The target is the carrier domain of the nonribosomal peptide synthase roqA from Penicillium rubens.

Target sequence: KPTTEQERFVRASFATALSLNEEAIGMDDSFFALGGDSITAMRVLTLCRRRNMAISMQEFLSKNTVTLFCKHVILIQ

Starting antibody Fv, with VH and VL each numbered sequentially: VH: EVQLLESGGGLVQPGGSLRLSCAASGFTLSKYDMAWVRQAPGKGLEWVSLLTVFNGRGYYADSVKGRFTISRDNSKNTLFLQMNRLRVEDTAVYFCVRTLDVASQVFDLWGRGTLVTVSS VL: DIQMTQSPSTLSASVGDRVTMTCRASQTIYDNLAWYQQKPGKAPKLLIYQASILASGIPSRFSGSGSGTEFTLTISSLQPDDVATYYCQQVVDGFTFGLGTKVEIK

All structures here come from modelling, and their effects on binding are computed rather than measured.

Q: What happens with VH phenylalanine 54 to methionine, glutamine 105 to leucine and aspartate 108 to alanine, plus VL valine 92 to tyrosine?

A: In the starting design, our first template, VH Phe54 rests against target Phe32, Asp37 and Leu61, and VH Gln105 hydrogen-bonds to target Ser38. VH Asp108 has no stable contact, while VL Val92 grazes target Met42 and Thr46. The set is predicted to diminish binding sharply. No reliable bound arrangement emerges, so the cause is unclear.

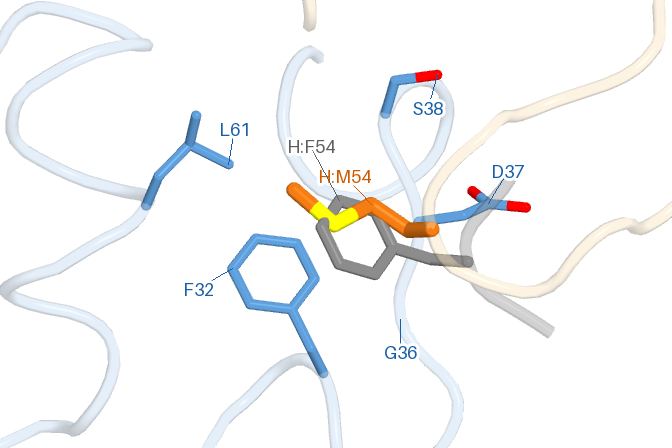
VH phenylalanine 54 to methionine, old side chain gray and new orange, with target Phe32, Asp37 and Leu61 in blue. These views use one predicted model apiece and draw its polar contacts as dashes; the text follows the consensus of the predictions, so the two can differ.

Q: What about VH aspartate 33 to serine and arginine 57 to glutamine, with VL tyrosine 30 to glycine and valine 92 to alanine?

A: VH Asp33 hydrogen-bonds to target Ser38, and VH Arg57 bonds to the target's Gly35 backbone and salt-bridges its Asp37. VL Tyr30 lies against target Arg49, while VL Val92 makes only glancing contact. Predicted binding diminishes steeply, and the variant cannot be placed with confidence. Removing several contacts at once may be too costly.

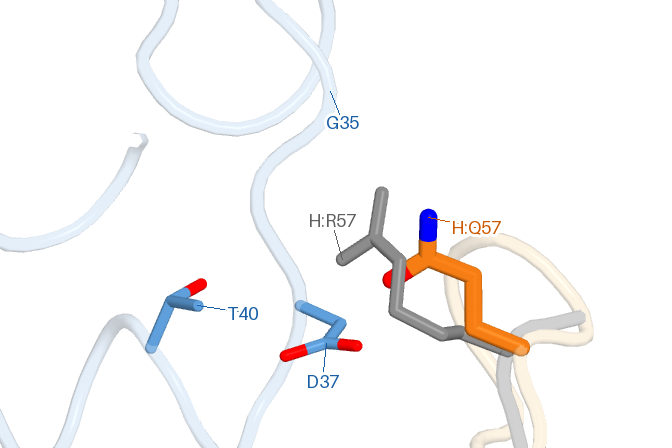
VH arginine 57 to glutamine near target Gly35, Asp37 and Thr40, overlaid on the template's pose.

Q: What does VH aspartate 33 to glycine do alone?

A: This removes a side chain that hydrogen-bonds to target Ser38, and it is predicted to diminish binding. Glycine makes no lasting contact, suggesting that the carboxylate is a useful partner for the serine's hydroxyl.

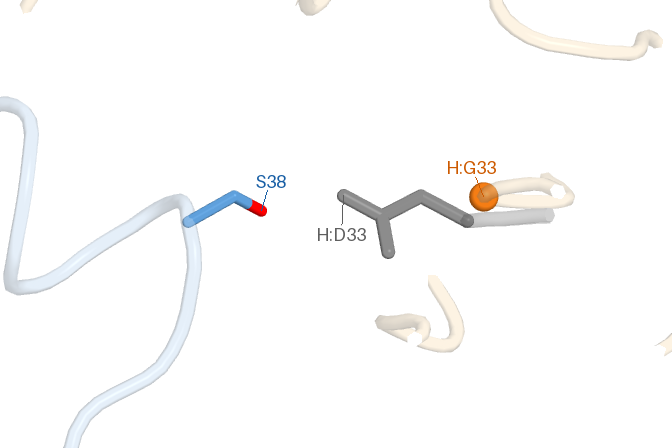
VH aspartate 33 to glycine beside target Ser38.

Q: How do VH tyrosine 59 to leucine, VH alanine 103 to tryptophan and VL valine 92 to alanine fare?

A: VH Tyr59 hydrogen-bonds to target Asp37 and packs against it and Ile39. VH Ala103 meets target Met57 and Gln58, and VL Val92 brushes target Met42 and Thr46. The trio is predicted to diminish binding greatly, leaving no dependable model of the complex. Losing the tyrosine's hydroxyl and ring is one possible cause.

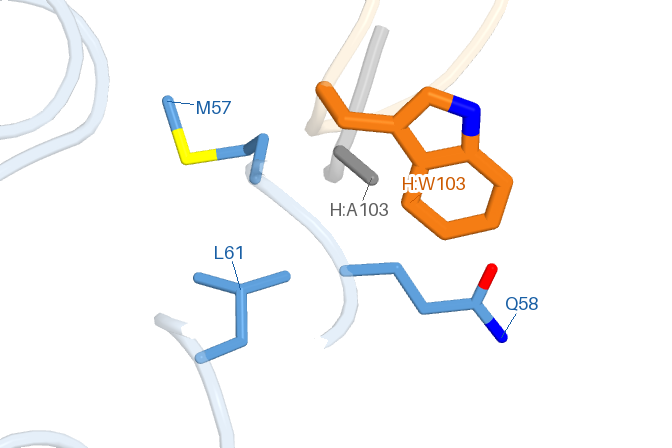
VH alanine 103 to tryptophan with target Met57, Gln58 and Leu61.

Q: What comes of VH asparagine 55 to serine?

A: The asparagine hydrogen-bonds to the target backbone at Phe32, Gly35 and Gly36. Its replacement is predicted to boost binding, and this variant becomes the template. VH Ser55 touches and hydrogen-bonds to target Asp37, while VH Arg57 loses its bond to target Gly35. A small hydroxyl aimed at Asp37 seems to be worth more than the backbone bonds given up.

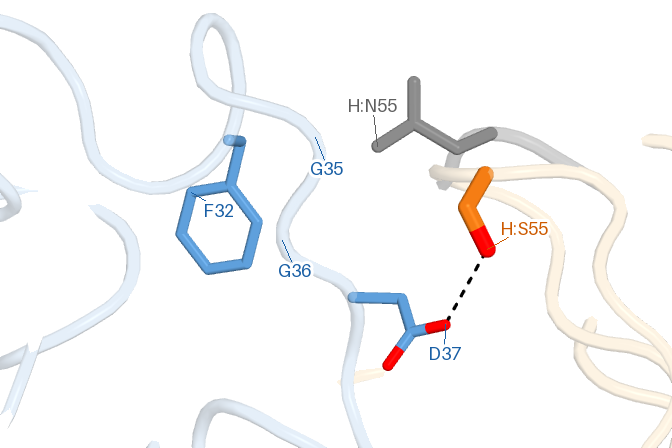
VH asparagine 55 to serine beside target Phe32, Gly35, Gly36 and Asp37.

Q: What if VH arginine 57 to aspartate joins VL tyrosine 30 to leucine, asparagine 32 to aspartate and valine 92 to threonine?

A: VH Arg57 now only skims target Gly35, Asp37 and Thr40. VL Tyr30 and Asn32 lean on target Arg49 and Met42 respectively, with VL Val92 in faint contact. Binding is predicted to diminish markedly, and the placement is uncertain. An acid near target Asp37 could be repelled, though that change is not isolated.

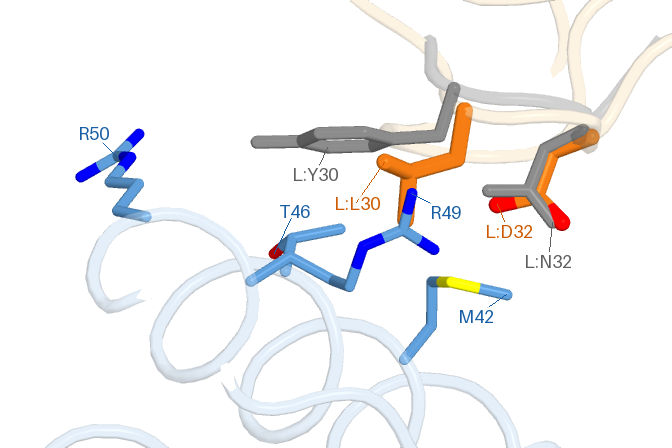
VL tyrosine 30 to leucine and asparagine 32 to aspartate near target Met42 and Arg49, overlaid on the template's pose.

Q: How about VH tyrosine 59 to phenylalanine, VH valine 102 to tyrosine and VL phenylalanine 95 to aspartate?

A: VH Tyr59 bonds to target Asp37, VH Val102 grazes target Ser38, Met57 and Leu61, and VL Phe95 covers target Ile39. Together the replacements are predicted to diminish binding severely. No clear pose results, but deleting a hydrogen-bond donor and putting a charge beside isoleucine are both plausible costs.

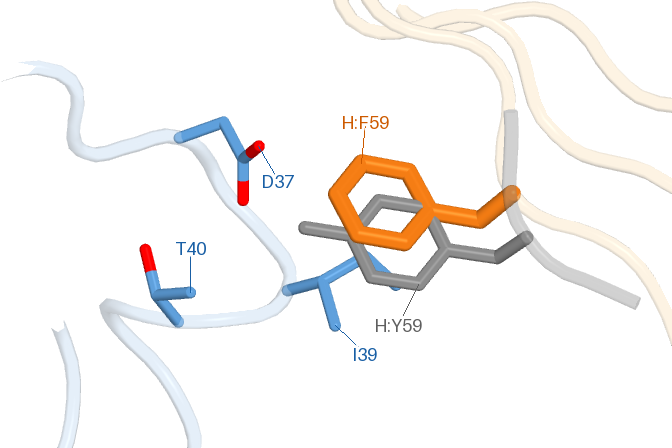
VH tyrosine 59 to phenylalanine with target Asp37, Ile39 and Thr40.

Q: What follows from VH aspartate 33 to glutamate, VH tyrosine 59 to asparagine and VL tyrosine 30 to arginine?

A: The old residues engage target Ser38, Asp37 and Arg49, in that order. The prediction is greatly diminished binding, with no settled pose. Changed side-chain lengths may spoil the hydrogen bonds, and the new arginine may repel the target's.

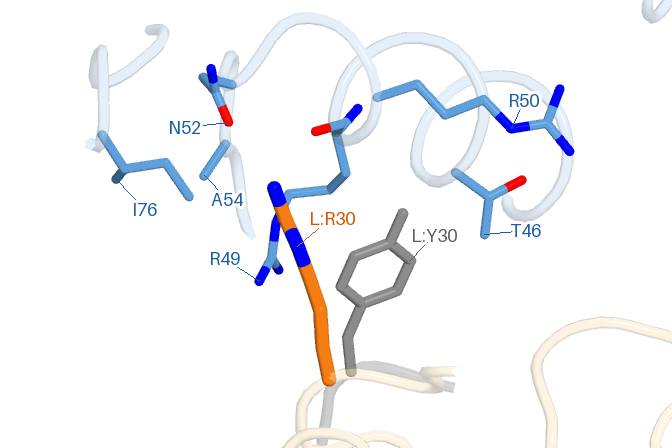
VL tyrosine 30 to arginine near target Thr46, Arg49 and Arg50, overlaid on the template's pose.

Q: And VH threonine 52 to alanine, tyrosine 59 to isoleucine and alanine 103 to phenylalanine?

A: VH Thr52 and Tyr59 both hydrogen-bond to target Asp37, while VH Ala103 touches target Met57 and Gln58. This combination is predicted to diminish binding sharply. The modelled complex is unreliable, perhaps because Asp37 loses two hydroxyl partners at once.

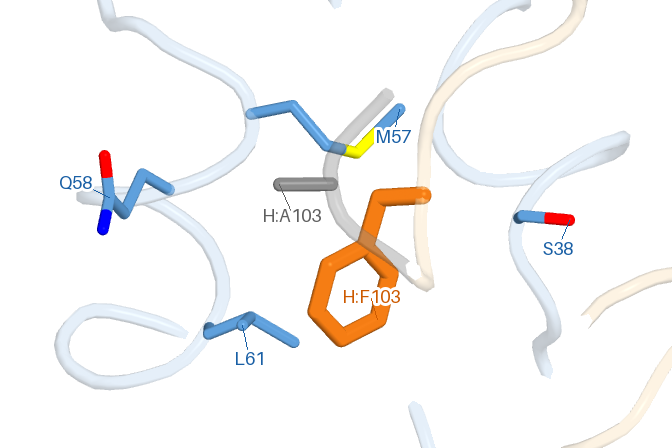
VH alanine 103 to phenylalanine among target Ser38, Met57, Gln58 and Leu61.

Q: What does VL valine 92 to tyrosine do by itself?

A: The valine scarcely reaches target Met42 and Thr46. Tyrosine is predicted to diminish binding by a wide margin. Its ring settles against target Arg49, a new contact that does not explain the drop.

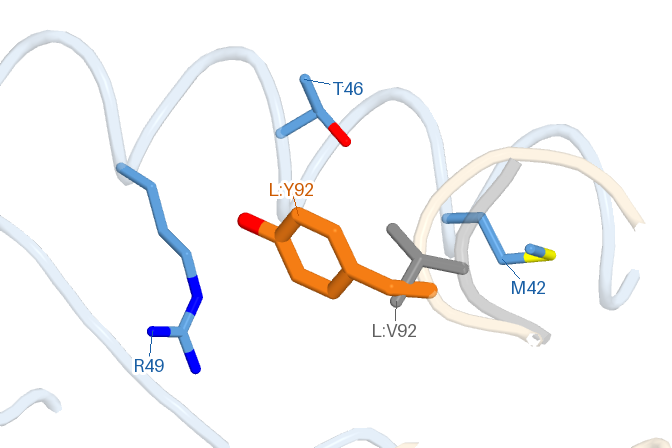
VL valine 92 to tyrosine near target Met42, Thr46 and Arg49, with the template overlaid on the variant's pose.

Q: How does a variant with VH aspartate 33 to serine, VH alanine 103 to valine and VL tyrosine 30 to glutamine compare?

A: In the template, the first position bonds to target Ser38, the second meets Met57 and Gln58, and the third meets Arg49. Predicted binding diminishes. VH Val103 and VL Gln30 keep their partners, and the glutamine adds a hydrogen bond, but VH Ser33 hardly reaches target Ser38. VH Arg57 regains its backbone bond, while VH Thr52 loses its bond to target Asp37. A looser hold on Asp37 and Ser38 probably outweighs the gains.

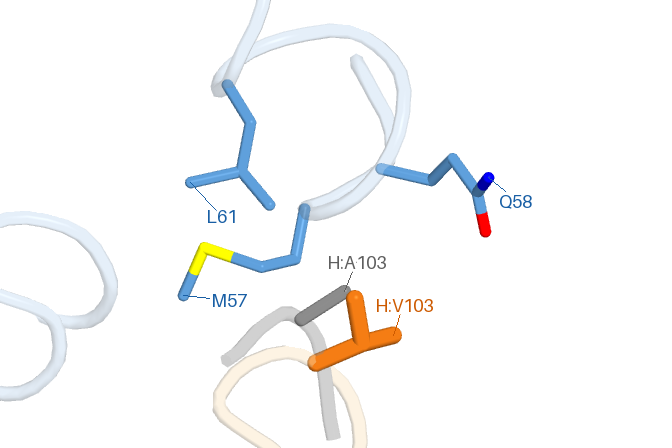
VH alanine 103 to valine beside target Met57, Gln58 and Leu61.

Q: What about VH aspartate 33 to tyrosine?

A: The aspartate hydrogen-bonds to target Ser38. Replacing it this way is predicted to diminish binding drastically, and no convincing pose remains. Since glycine costs less, the ring likely adds crowding to the loss of that bond.

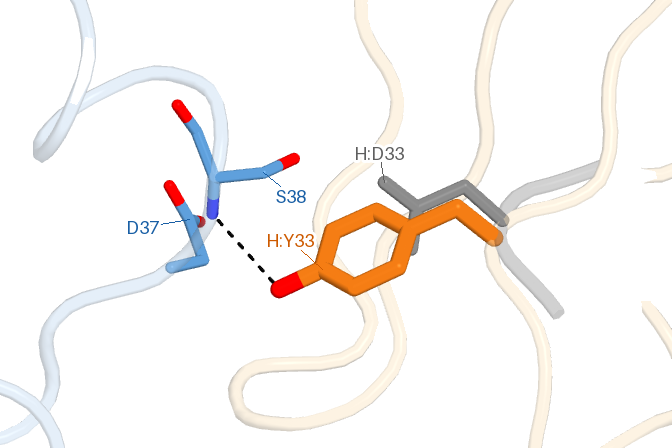
VH aspartate 33 to tyrosine with target Asp37 and Ser38.

Q: What results from VH leucine 50 to methionine and alanine 103 to tyrosine, with VL tyrosine 30 to aspartate and asparagine 32 to leucine?

A: VH Leu50 touches target Ile39 and VH Ala103 touches target Met57 and Gln58, while the VL pair meets target Arg49 and Met42. The replacements are predicted to diminish binding. VH Met50 and VL Leu32 retain their partners, VH Tyr103 trades target Met57 for Leu61, and VL Asp30 gains a salt bridge to target Arg49. These contacts reveal no obvious culprit.

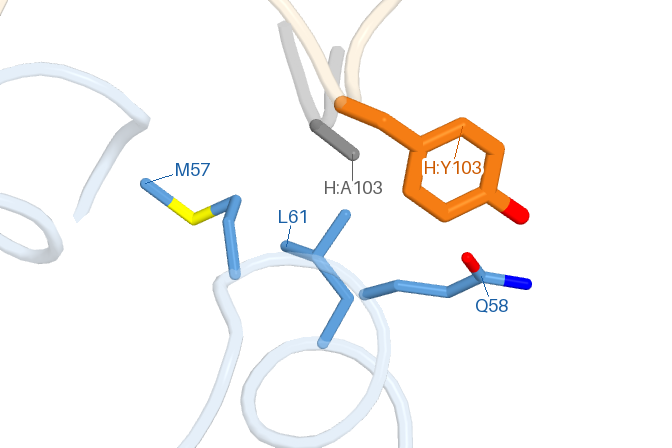
VH alanine 103 to tyrosine near target Met57, Gln58 and Leu61.

Q: What is the effect of VL tyrosine 30 to phenylalanine?

A: The tyrosine lies against target Arg49. Removing its hydroxyl is predicted to leave binding about unchanged, so the template stays. Phenylalanine keeps the same contact, which suggests that the hydroxyl contributes little.

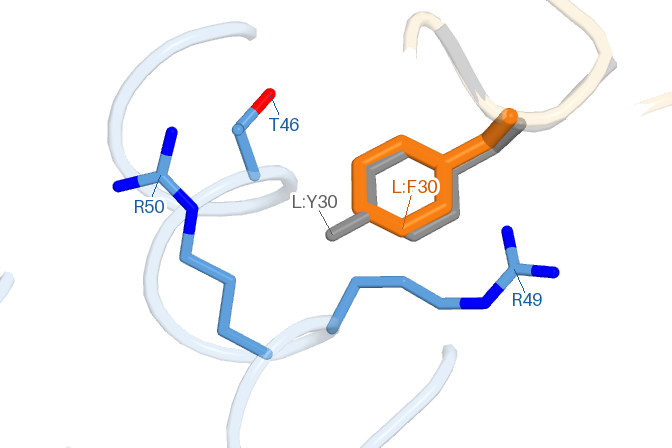
VL tyrosine 30 to phenylalanine beside target Thr46, Arg49 and Arg50.

Q: What if VH phenylalanine 54 to methionine and glutamine 105 to leucine accompany VL tyrosine 30 to aspartate and valine 92 to tyrosine?

A: VH Phe54 contacts target Phe32, Asp37 and Leu61, and VH Gln105 bonds to target Ser38. VL Tyr30 rests on target Arg49, and VL Val92 brushes target Met42 and Thr46. This set is predicted to boost binding, and all four replacements enter the template.

VH Met54 keeps target Phe32 and Asp37, and VH Leu105 packs against target Ser38, though VH Ala103 loses target Met57. VL Asp30 salt-bridges target Arg49, and VL Tyr92 lies on target Thr46. Three of these replacements also appear in the first variant, so context evidently matters. Perhaps pairing Arg49 with an acid lets the tyrosine sit more favorably, but no single replacement can take the credit.

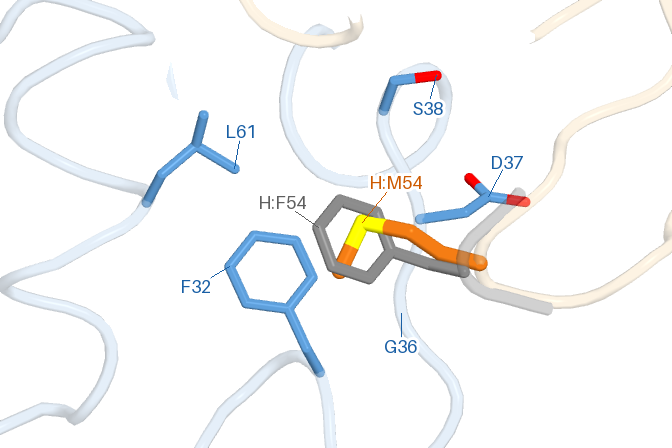
VH phenylalanine 54 to methionine among target Phe32, Asp37, Ser38 and Leu61.

Q: How does VL alanine 55 to glutamine fare?

A: The alanine has no consistent contact with the target. Predicted binding holds roughly steady, and the replacement is not kept. VL Tyr92 picks up target Arg49, but the glutamine itself finds no partner, which probably explains the lack of effect.

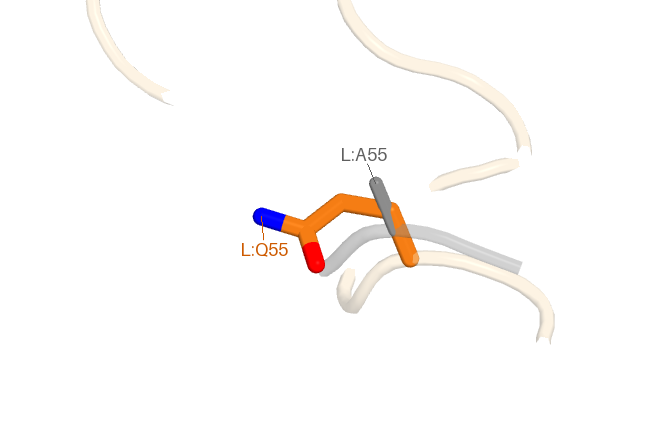
VL alanine 55 to glutamine, with no target residue close enough to draw.

Q: What happens with VH aspartate 108 to alanine, plus VL aspartate 31 to glutamate and glycine 94 to leucine?

A: Neither aspartate steadily touches the target, and VL Gly94 only skims target Met42. The three are predicted to boost binding, giving a new template. VL Glu31 forms a second salt bridge to target Arg49, and VL Leu94 presses on target Ile39. VH Leu105 adds target Ile39 and Met42, VH Val102 slips away from target Leu61, and VH Ala108 has no stable contact. The longer acid and extra nonpolar cover are likely contributors, though neither is tested alone.

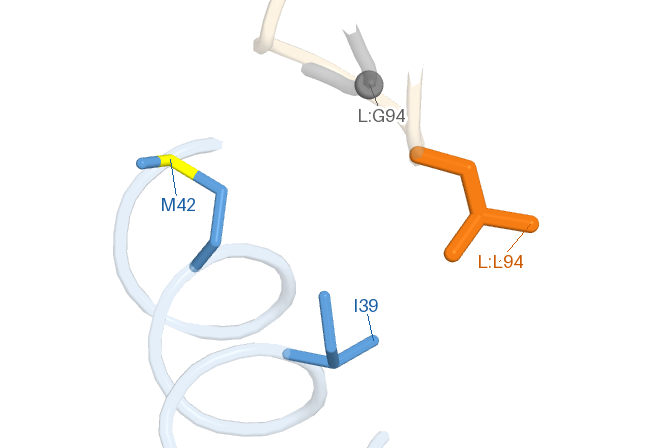
VL glycine 94 to leucine beside target Ile39 and Met42.

Q: What does VH threonine 52 to arginine do?

A: The threonine sits against target Asp37 and hydrogen-bonds to it. Arginine is predicted to diminish binding heavily, and no trustworthy pose is found. Despite its complementary charge, it is probably too long for a spot that suits a short hydroxyl side chain.

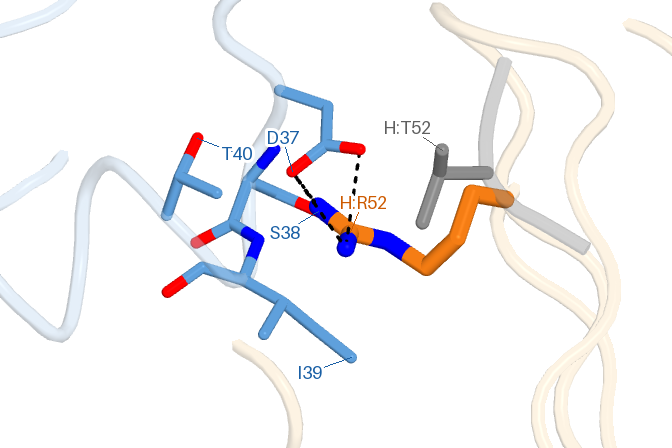
VH threonine 52 to arginine near target Asp37, Ser38, Ile39 and Thr40.

The best design carries VH Met54, Ser55, Leu105 and Ala108 with VL Asp30, Glu31, Tyr92 and Leu94. Together they are predicted to boost binding greatly over the start, with a confidently modelled interface.

Final sequence: VH: EVQLLESGGGLVQPGGSLRLSCAASGFTLSKYDMAWVRQAPGKGLEWVSLLTVMSGRGYYADSVKGRFTISRDNSKNTLFLQMNRLRVEDTAVYFCVRTLDVASLVFALWGRGTLVTVSS VL: DIQMTQSPSTLSASVGDRVTMTCRASQTIDENLAWYQQKPGKAPKLLIYQASILASGIPSRFSGSGSGTEFTLTISSLQPDDVATYYCQQVYDLFTFGLGTKVEIK

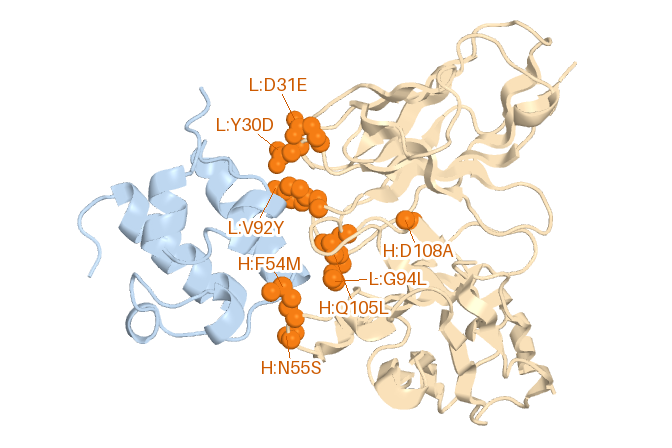
The final complex, target pale blue and binder pale orange, with side chains that differ from the start as orange spheres.

So what does this target want? The predictions favor hydroxyl groups around target Asp37, from VH Thr52, Ser55 and Tyr59, and a short acid, VH Asp33, facing target Ser38. They favor nonpolar cover for target Ile39, from VH Leu50, Tyr59 and Leu105 and VL Leu94 and Phe95. Acids at VL 30 and 31 pair with target Arg49, while VH Met54, VH Ala103 and VL Tyr92 meet target Phe32, Gln58 and Thr46 respectively. Support for those acids and packing residues comes from combinations.

The predictions argue against bulk at VH 33 or 52, and against adding VL Tyr92 on its own. Every variant that replaces VH Tyr59 or enlarges VH Ala103 also has diminished predicted binding, always alongside other changes, so keeping both is the cautious choice.